The binder covered a largely helical surface of mouse fatty acid-binding protein 5, where exposed leucine, alanine and methionine side chains lay among basic residues and neighbouring loops.

Target sequence: ASLKDLEGKWRLMESHGFEEYMKELGVGLALRKMAAMAKPDCIITCDGNNITVKTESTVKTTVFSCNLGEKFDETTADGRKTETVCTFQDGALVQHQQWDGKESTITRKLKDGKMIVECVMNNATCTRVYEKVQ

Starting antibody Fv: VH: QVELVQSGAEVKKPGESLKISCKGSGYSLALFVVGWVRQAPGKGLEWMGIIIIPLDETRYSPSFQGQVTISADKSISTAYLQWSSLKASDTAMYYCATLDPVTDAFDYWGQGTLVTVSS VL: DIALTQPASVSGSPGQSITISCTGTSSDFENLDRFSWYQQHPGKAPKLMIYDYSKRASGVSNRFSGSKSGNTASLTISGLQAEDEADYYCSSTNVYLDVFVFGGGTKLTVL

A model of the two together, with the target as the first chain:
């Protein structure tokens, strides 16, 4: 699998452990509940080593763009200001976030035509499954 | 700019029911989180609970669980605080306020509804 | 047991700086986050002044600043003015119990 294989518009179909992951991040109750009920679309575009990830829902839209391997400042949907690096490793897009001495990793990979997103913070693990829309 | 308009002052007797309201003025509360805050005469602020209006989901302070009902009607942009049987100790000013779900700050406040419960 | 402790009162003269503290108990320290400060004049609704420890709400004078050290949040008002005389409340979220907590309030007197 290549980075290009992740390109496209993806729609959330399944979510497991997302509220626990968000609680480990320190996300407040109201935002956790609203985010857990959202069924966002994720739009990934690639231009060489430049990647743009846009997440759209009725609650909020976020976008980041970066070059693989280069640190950038990210403001997350939940308001964290992180130092973030995205890399492509073992068929997966790996987004590593650091802030306030903490870290979280979001991994996106293709499996059986679906995009599997795994979110990890400390002992909390979340799996979200997206299907391609077009 | 969000403006919240609360229903008028109430004078009640113990045992009576009451439902007070908090309406978004010029804005729909359908996408908002609204909290209720109590202030007894001469006392500080006490959080009573919130309603996540888009989900119709409530979270009560443990101190107020079972004492009041928080609800909303999206179609008329209104949140409610309700007692089935008032006590004299319910005499207080009651504020509604919007909660920013990212910061947990109560950023826009209603003018308050004074509830007086006496024989 | 969730508590935010504030001094009952504080005073200062016009032009001075004052600081109001808001301290969580040591047992709840790791669970308290998202500290905010509210100003309340007599007969009026509270007004948000500071959120996320140190960020000023829209329209709030830069004379108001917030900070955090350990389990204590602080509100500092520089260049005190008569209009600053009010009650001040801190708040926090206990992220483990999912509850919002107000401190007991501090009466600021400008002498």
């Amino acid at each position: 699998a290549s980075l290009k294989d992740l390109e496209g518009k993806w729609r959330l179909m399944e979510s497991h452990g997302f509220e626990e992951y968000m609680k480990e991040l320190g996300v407040g109750l109201a935002l956790r509940k609203m985010a857990a009920m959202a069924k966002p679309d994720c739009i990934i575009t690639c231009d060489g080593n430049n990647i743009t990830v846009k997440t759209e829902s009725t609650v909020k839209t976020t976008v980041f763009s970066c070059n693989l391997g280069e640190k950038f400042d990210e403001t997350t949907a939940d308001g964290r200001k992180t130092e973030t690096v995205c890399t492509f490793q073992d068929g997966a897009l790996v987004q590593h976030q650091q802030w306030d001495g903490k870290e979280s990793t979001i991994t996106r990979k293709l499996k059986d035509g679906k995009m599997i997103v795994e979110c990890v913070m400390n002992n909390a693990t979340c799996t979200r499954v997206y299907e391609k829309v077009q | 700019q969000v403006e919240l308009v609360q229903s008028g002052a109430e004078v009640k007797k113990p045992g009576e029911s009451l439902k007070i309201s908090c309406k978004g003025s010029g804005y729909s509360l359908a996408l908002f989180v609204v909290g209720w805050v109590r202030q007894a005469p001469g006392k500080g602020l006490e959080w009573m609970g919130i309603i996540i209006i888009p989900l119709d989901e409530t979270r009560y302070s443990p101190s107020f669980q079972g004492q009041v009902t928080i609800s909303a009607d999206k179609s008329i942009s209104t949140a409610y605080l309700q007692w089935s049987s008032l006590k004299a100790s319910d005499t207080a000013m009651y504020y509604c306020a919007t909660l920013d779900p990212v910061t947990d700050a109560f950023d826009y406040w209603g003018q308050g509804t004074l509830v007086t419960v006496s024989s | 047991d969730i508590a935010l402790t504030q001094p009952a009162s504080v005073s200062g003269s016009p032009g001075q700086s004052i600081t109001i503290s808001c301290t969580g108990t040591s047992s709840d320290f790791e669970n308290l986050d998202r500290f905010s400060w509210y100003q309340q004049h007599p007969g009026k609704a509270p007004k948000l002044m500071i959120y996320d420890y140190s960020k000023r709400a829209s329209g709030v004078s830069n004379r108001f600043s917030g900070s955090k050290s350990g389990n204590t949040a602080s509100l500092t008002i520089s260049g005190l003015q008569a209009e600053d005389e009010a009650d001040y409340y801190c708040s926090s979220t206990n992220v483990y119990l999912d509850v919002f907590v107000f401190g007991g309030g501090t009466k600021l007197t400008v002498l």

Residues were numbered sequentially along each chain, not by an antibody scheme. All structures and binding outcomes were computed predictions, not measurements.

The first candidate, light-chain N31S/R34K/V95I, outperformed the start in silico and became the working design. In CDR-L1, Lys34 kept the hydrogen bond that arginine had made to the backbone of target Gly26, and position 31 remained without a steady contact. In CDR-L3, Ile95 grazed target Gly26 as well as Lys23. These small differences did not explain the gain.

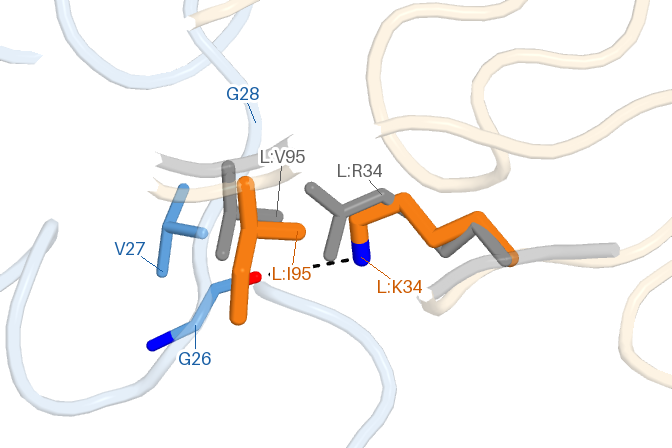
Light-chain R34K/V95I near target Gly26, Val27 and Gly28, with old side chains gray, new ones orange and target residues blue. Only one of the repeated predictions is pictured each time, with dashes for its possible hydrogen bonds; only those that persist from model to model count as bonds in the text.

Heavy-chain V102F ranked about level with the working design and was not kept. In CDR-H3, valine had only brushed target Leu31, Asp78 and Gly79, whereas the larger ring lay against Leu31, Val59 and Lys60. Contacts around target Ala30 and Met34 were redistributed, possibly offsetting the added packing.

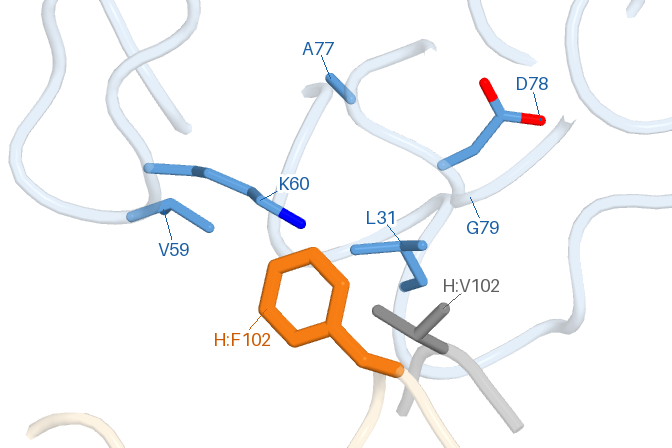
Heavy-chain V102F beside target Leu31, Val59 and Lys60.

Heavy-chain I52S/P54V with light-chain K34Q ranked far lower. In CDR-H2, Ile52 had spanned target Ala30, Lys33 and Met34, but serine reached only Lys33. Heavy-chain Val54 met target Met37, light-chain Gln34 lost the bond to target Gly26, and the pose shifted. Loss of nonpolar cover over the helix was a plausible cause, although no replacement was isolated.

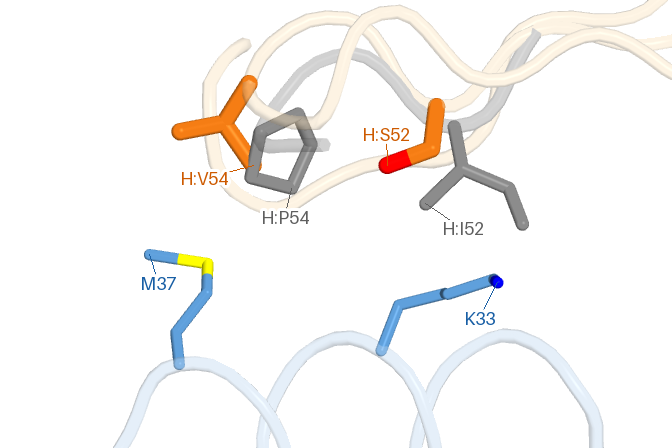
Heavy-chain I52S/P54V near target Lys33 and Met37, with the old binder laid onto the new pose.

Heavy-chain P101I left the ranking essentially unchanged and was set aside. Isoleucine covered target Ala30, Leu31 and Met34 just as the CDR-H3 proline had, suggesting that this patch did not require the ring. The light-chain bond to target Gly26 disappeared without evident net cost.

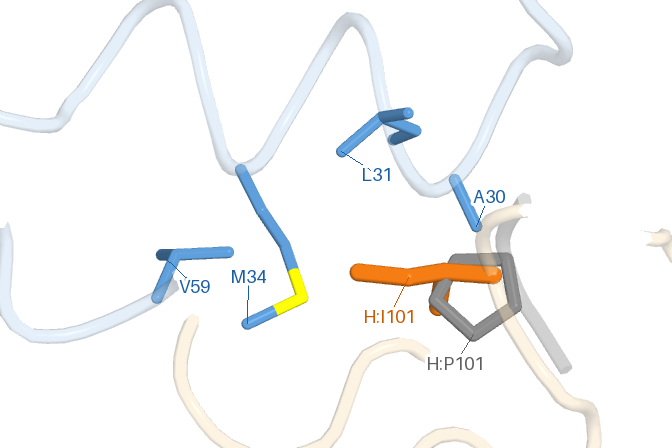
Heavy-chain P101I with target Ala30, Leu31 and Met34.

With heavy-chain V33D/E57D, the candidate underperformed by a wide margin. Position 33 in CDR-H1 still rested on target Ala30, and position 57 in CDR-H2 still skimmed target Lys33, but heavy-chain Ile52 lost target Ala30 and Met34. Burying a carboxylate against a nonpolar surface is costly, which made Asp33 the likelier, though unproven, cause.

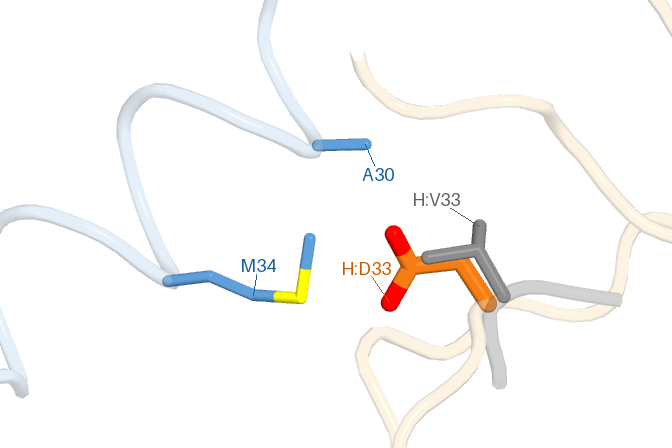
Heavy-chain V33D beside target Ala30 and Met34.

Light-chain Y96R ranked slightly higher and was carried forward. Both residues hydrogen-bonded to target Lys23 through the CDR-L3 backbone, an interaction that needs no particular side chain. The contacts offered no reason for the small gain.

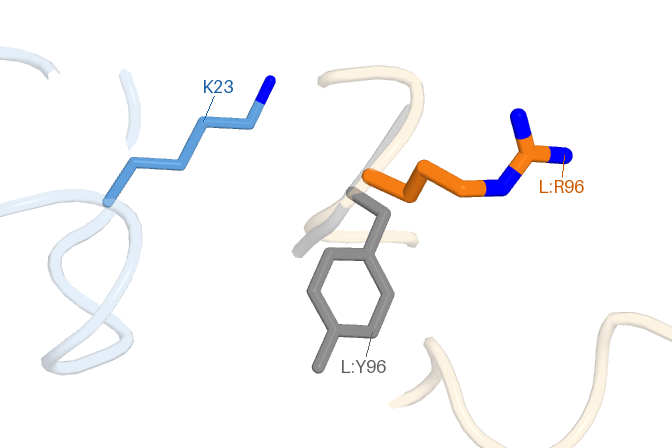
Light-chain Y96R next to target Lys23.

Heavy-chain I52H/P54W/P101F underperformed the working design. His52 retained target Lys33 but gave up Ala30 and Met34, while Trp54 only grazed target Met37. Phe101 preserved the contacts of proline. Poorer coverage of the helix from position 52 may again have contributed, though the link from heavy-chain Arg59 to target Leu29 and the bond to target Gly26 were also lost.

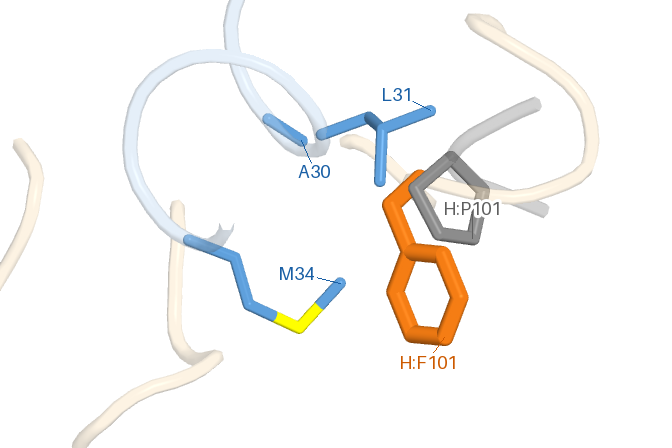
Heavy-chain P101F with target Ala30, Leu31 and Met34.

Heavy-chain R59M/P101M performed comparably to the working design, which was retained. Met59 in CDR-H2 leaned on target Leu29 as arginine had, and Met101 kept target Ala30, Leu31 and Met34. The contact at position 59 therefore appeared to rely on the aliphatic part of the side chain more than on charge.

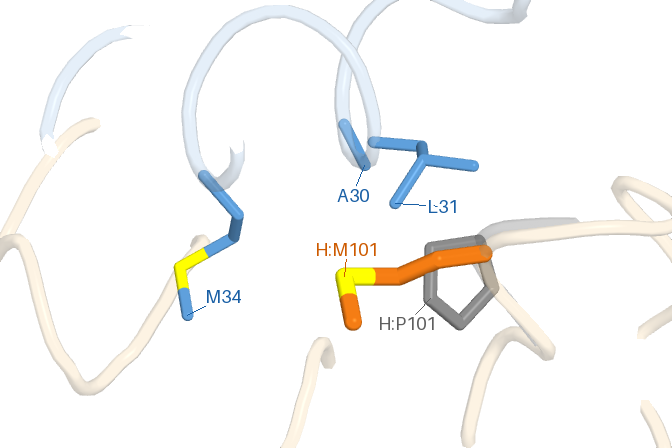
Heavy-chain P101M near target Ala30, Leu31 and Met34.

Heavy-chain E57I/V102F ranked higher, and both replacements entered the working design. Ile57 settled against target Lys33, which glutamate had only skimmed; the methylene chain of lysine can offer a nonpolar surface despite its charged tip. Phe102 turned the marginal contacts of valine into packing against target Leu31 and Lys60. Because V102F alone had been neutral in an earlier background, the gain probably involved E57I or the combination.

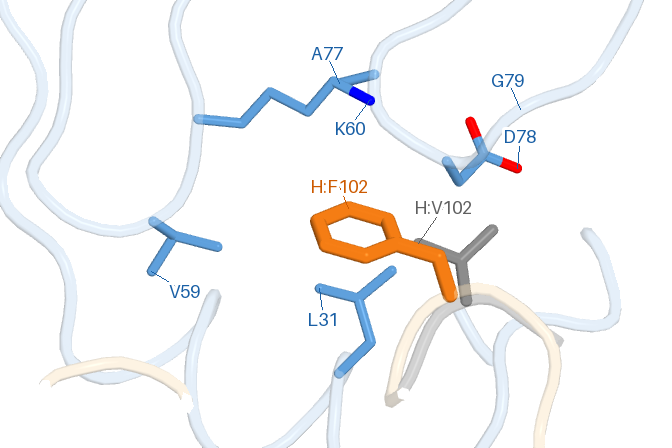
Heavy-chain V102F among target Leu31, Val59, Lys60 and Asp78.

Combining heavy-chain F102Q with light-chain I95W produced a far lower ranking. Glutamine made only glancing contacts with target Leu31, Lys60 and the loop from Ala77 to Gly79. Light-chain Trp95 gained packing and a backbone hydrogen bond with target Lys23, but heavy-chain Pro101 lost target Ala30 and the bond to target Gly26 broke. A polar amide may have suited target Leu31 poorly, although the bulky tryptophan could also have been responsible.

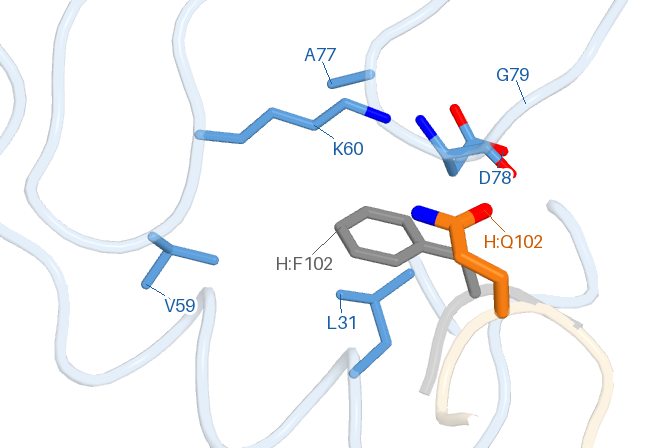
Heavy-chain F102Q with target Leu31, Lys60 and Ala77 to Gly79.

Heavy-chain I50W/L99F underperformed in silico. Trp50 in CDR-H2 stayed at the fringe of target Leu29, while Phe99 in CDR-H3 pressed more closely on target Ala30 than leucine had. Heavy-chain Val33 and Ile52 both lost that alanine, suggesting that the added bulk displaced existing packing despite new contacts elsewhere.

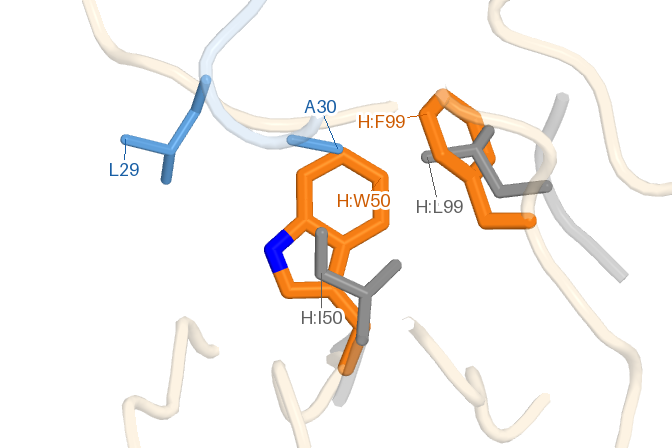
Heavy-chain I50W/L99F beside target Leu29 and Ala30.

The ranking hardly moved with heavy-chain L31N/I57V, and the pair was not adopted. The CDR-H1 leucine had lain against target Met34 and Val59, whereas asparagine merely brushed Met34. Val57 had no steady contact with the target. Neither lost interaction seemed essential, which argued against crediting the earlier gain simply to packing against target Lys33.

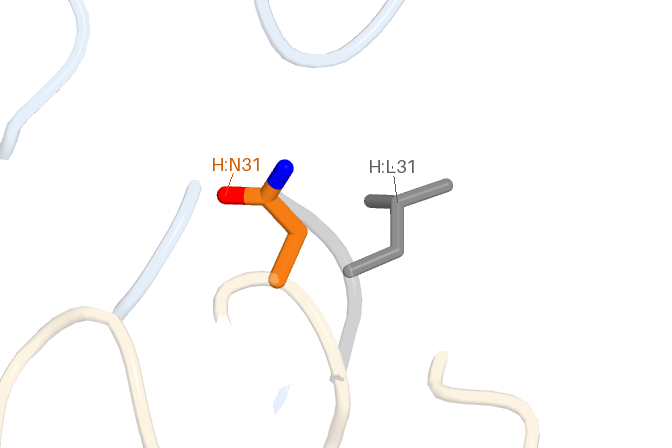
Heavy-chain L31N, with the old binder laid onto the new pose and no target residue close enough to be drawn.

Heavy-chain A30F/F102M was on a par with the working design and did not replace it. Phe30 in CDR-H1 remained peripheral, grazing target Met34. Met102 held target Leu31 and exchanged Lys60 for Asp78, so a flexible nonpolar chain apparently could stand in for the ring.

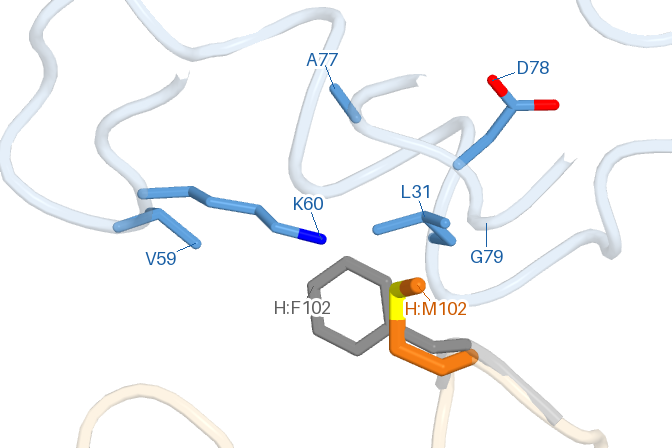
Heavy-chain F102M near target Leu31, Lys60 and Asp78.

Heavy-chain F102L ranked about the same and was not kept. Leucine rested against target Asp78 instead of Leu31 and Lys60, implying that this site accepted hydrophobic side chains in more than one arrangement.

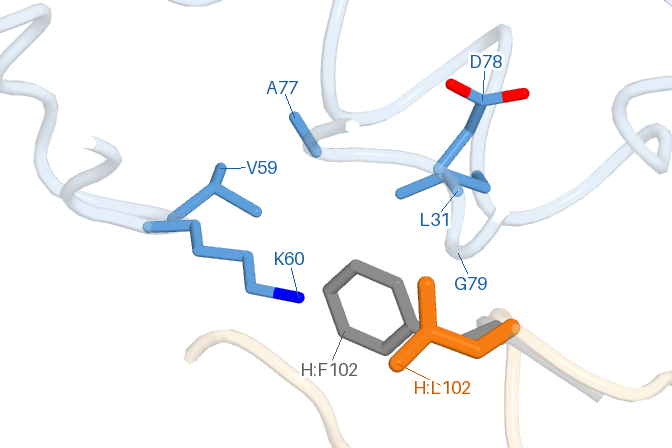
Heavy-chain F102L beside target Leu31, Lys60 and Asp78.

The best design overall carried heavy-chain E57I/V102F and light-chain N31S/R34K/V95I/Y96R. It ranked far higher than the start, and its interface was predicted with confidence.

Final design: VH: QVELVQSGAEVKKPGESLKISCKGSGYSLALFVVGWVRQAPGKGLEWMGIIIIPLDITRYSPSFQGQVTISADKSISTAYLQWSSLKASDTAMYYCATLDPFTDAFDYWGQGTLVTVSS VL: DIALTQPASVSGSPGQSITISCTGTSSDFESLDKFSWYQQHPGKAPKLMIYDYSKRASGVSNRFSGSKSGNTASLTISGLQAEDEADYYCSSTNIRLDVFVFGGGTKLTVL

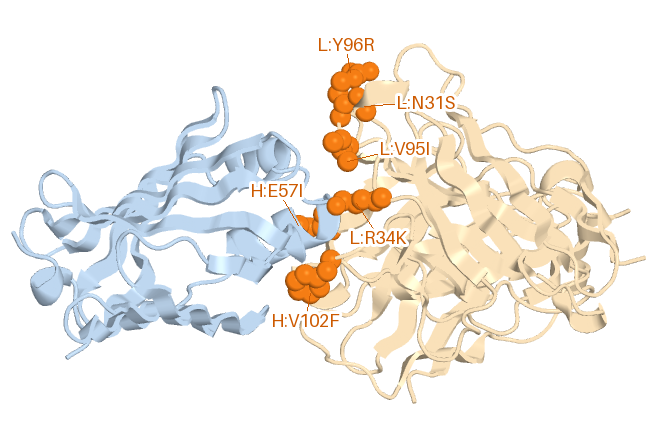
The whole final complex, with the target pale blue, the binder pale orange and side chains that differ from the start as orange spheres.

Overall, the predictions favored a nonpolar heavy-chain surface over the target helix: Val33 on target Ala30, Ile52 and Leu55 across target Lys33 and Met34, and proline or another hydrophobic residue at position 101 over target Ala30, Leu31 and Met34. At the heavy-chain margins, they favored isoleucine or valine at 57 alongside phenylalanine, methionine or leucine at 102, and accepted arginine or methionine at 59. The light chain supplied the polar contacts, with Asp98 forming salt bridges to target Lys23 and Arg32, the Arg96 backbone bonding to target Lys23, and Lys34 reaching target Gly26. Heavy-chain Leu55 and light-chain Asp98 were never varied, so their roles rested on modelled contacts alone. The predictions disfavored candidates with polar or charged residues at heavy-chain 33, 52 or 102, or large aromatics at heavy-chain 50 and 99 or light-chain 95, although each of these was tested only in combination.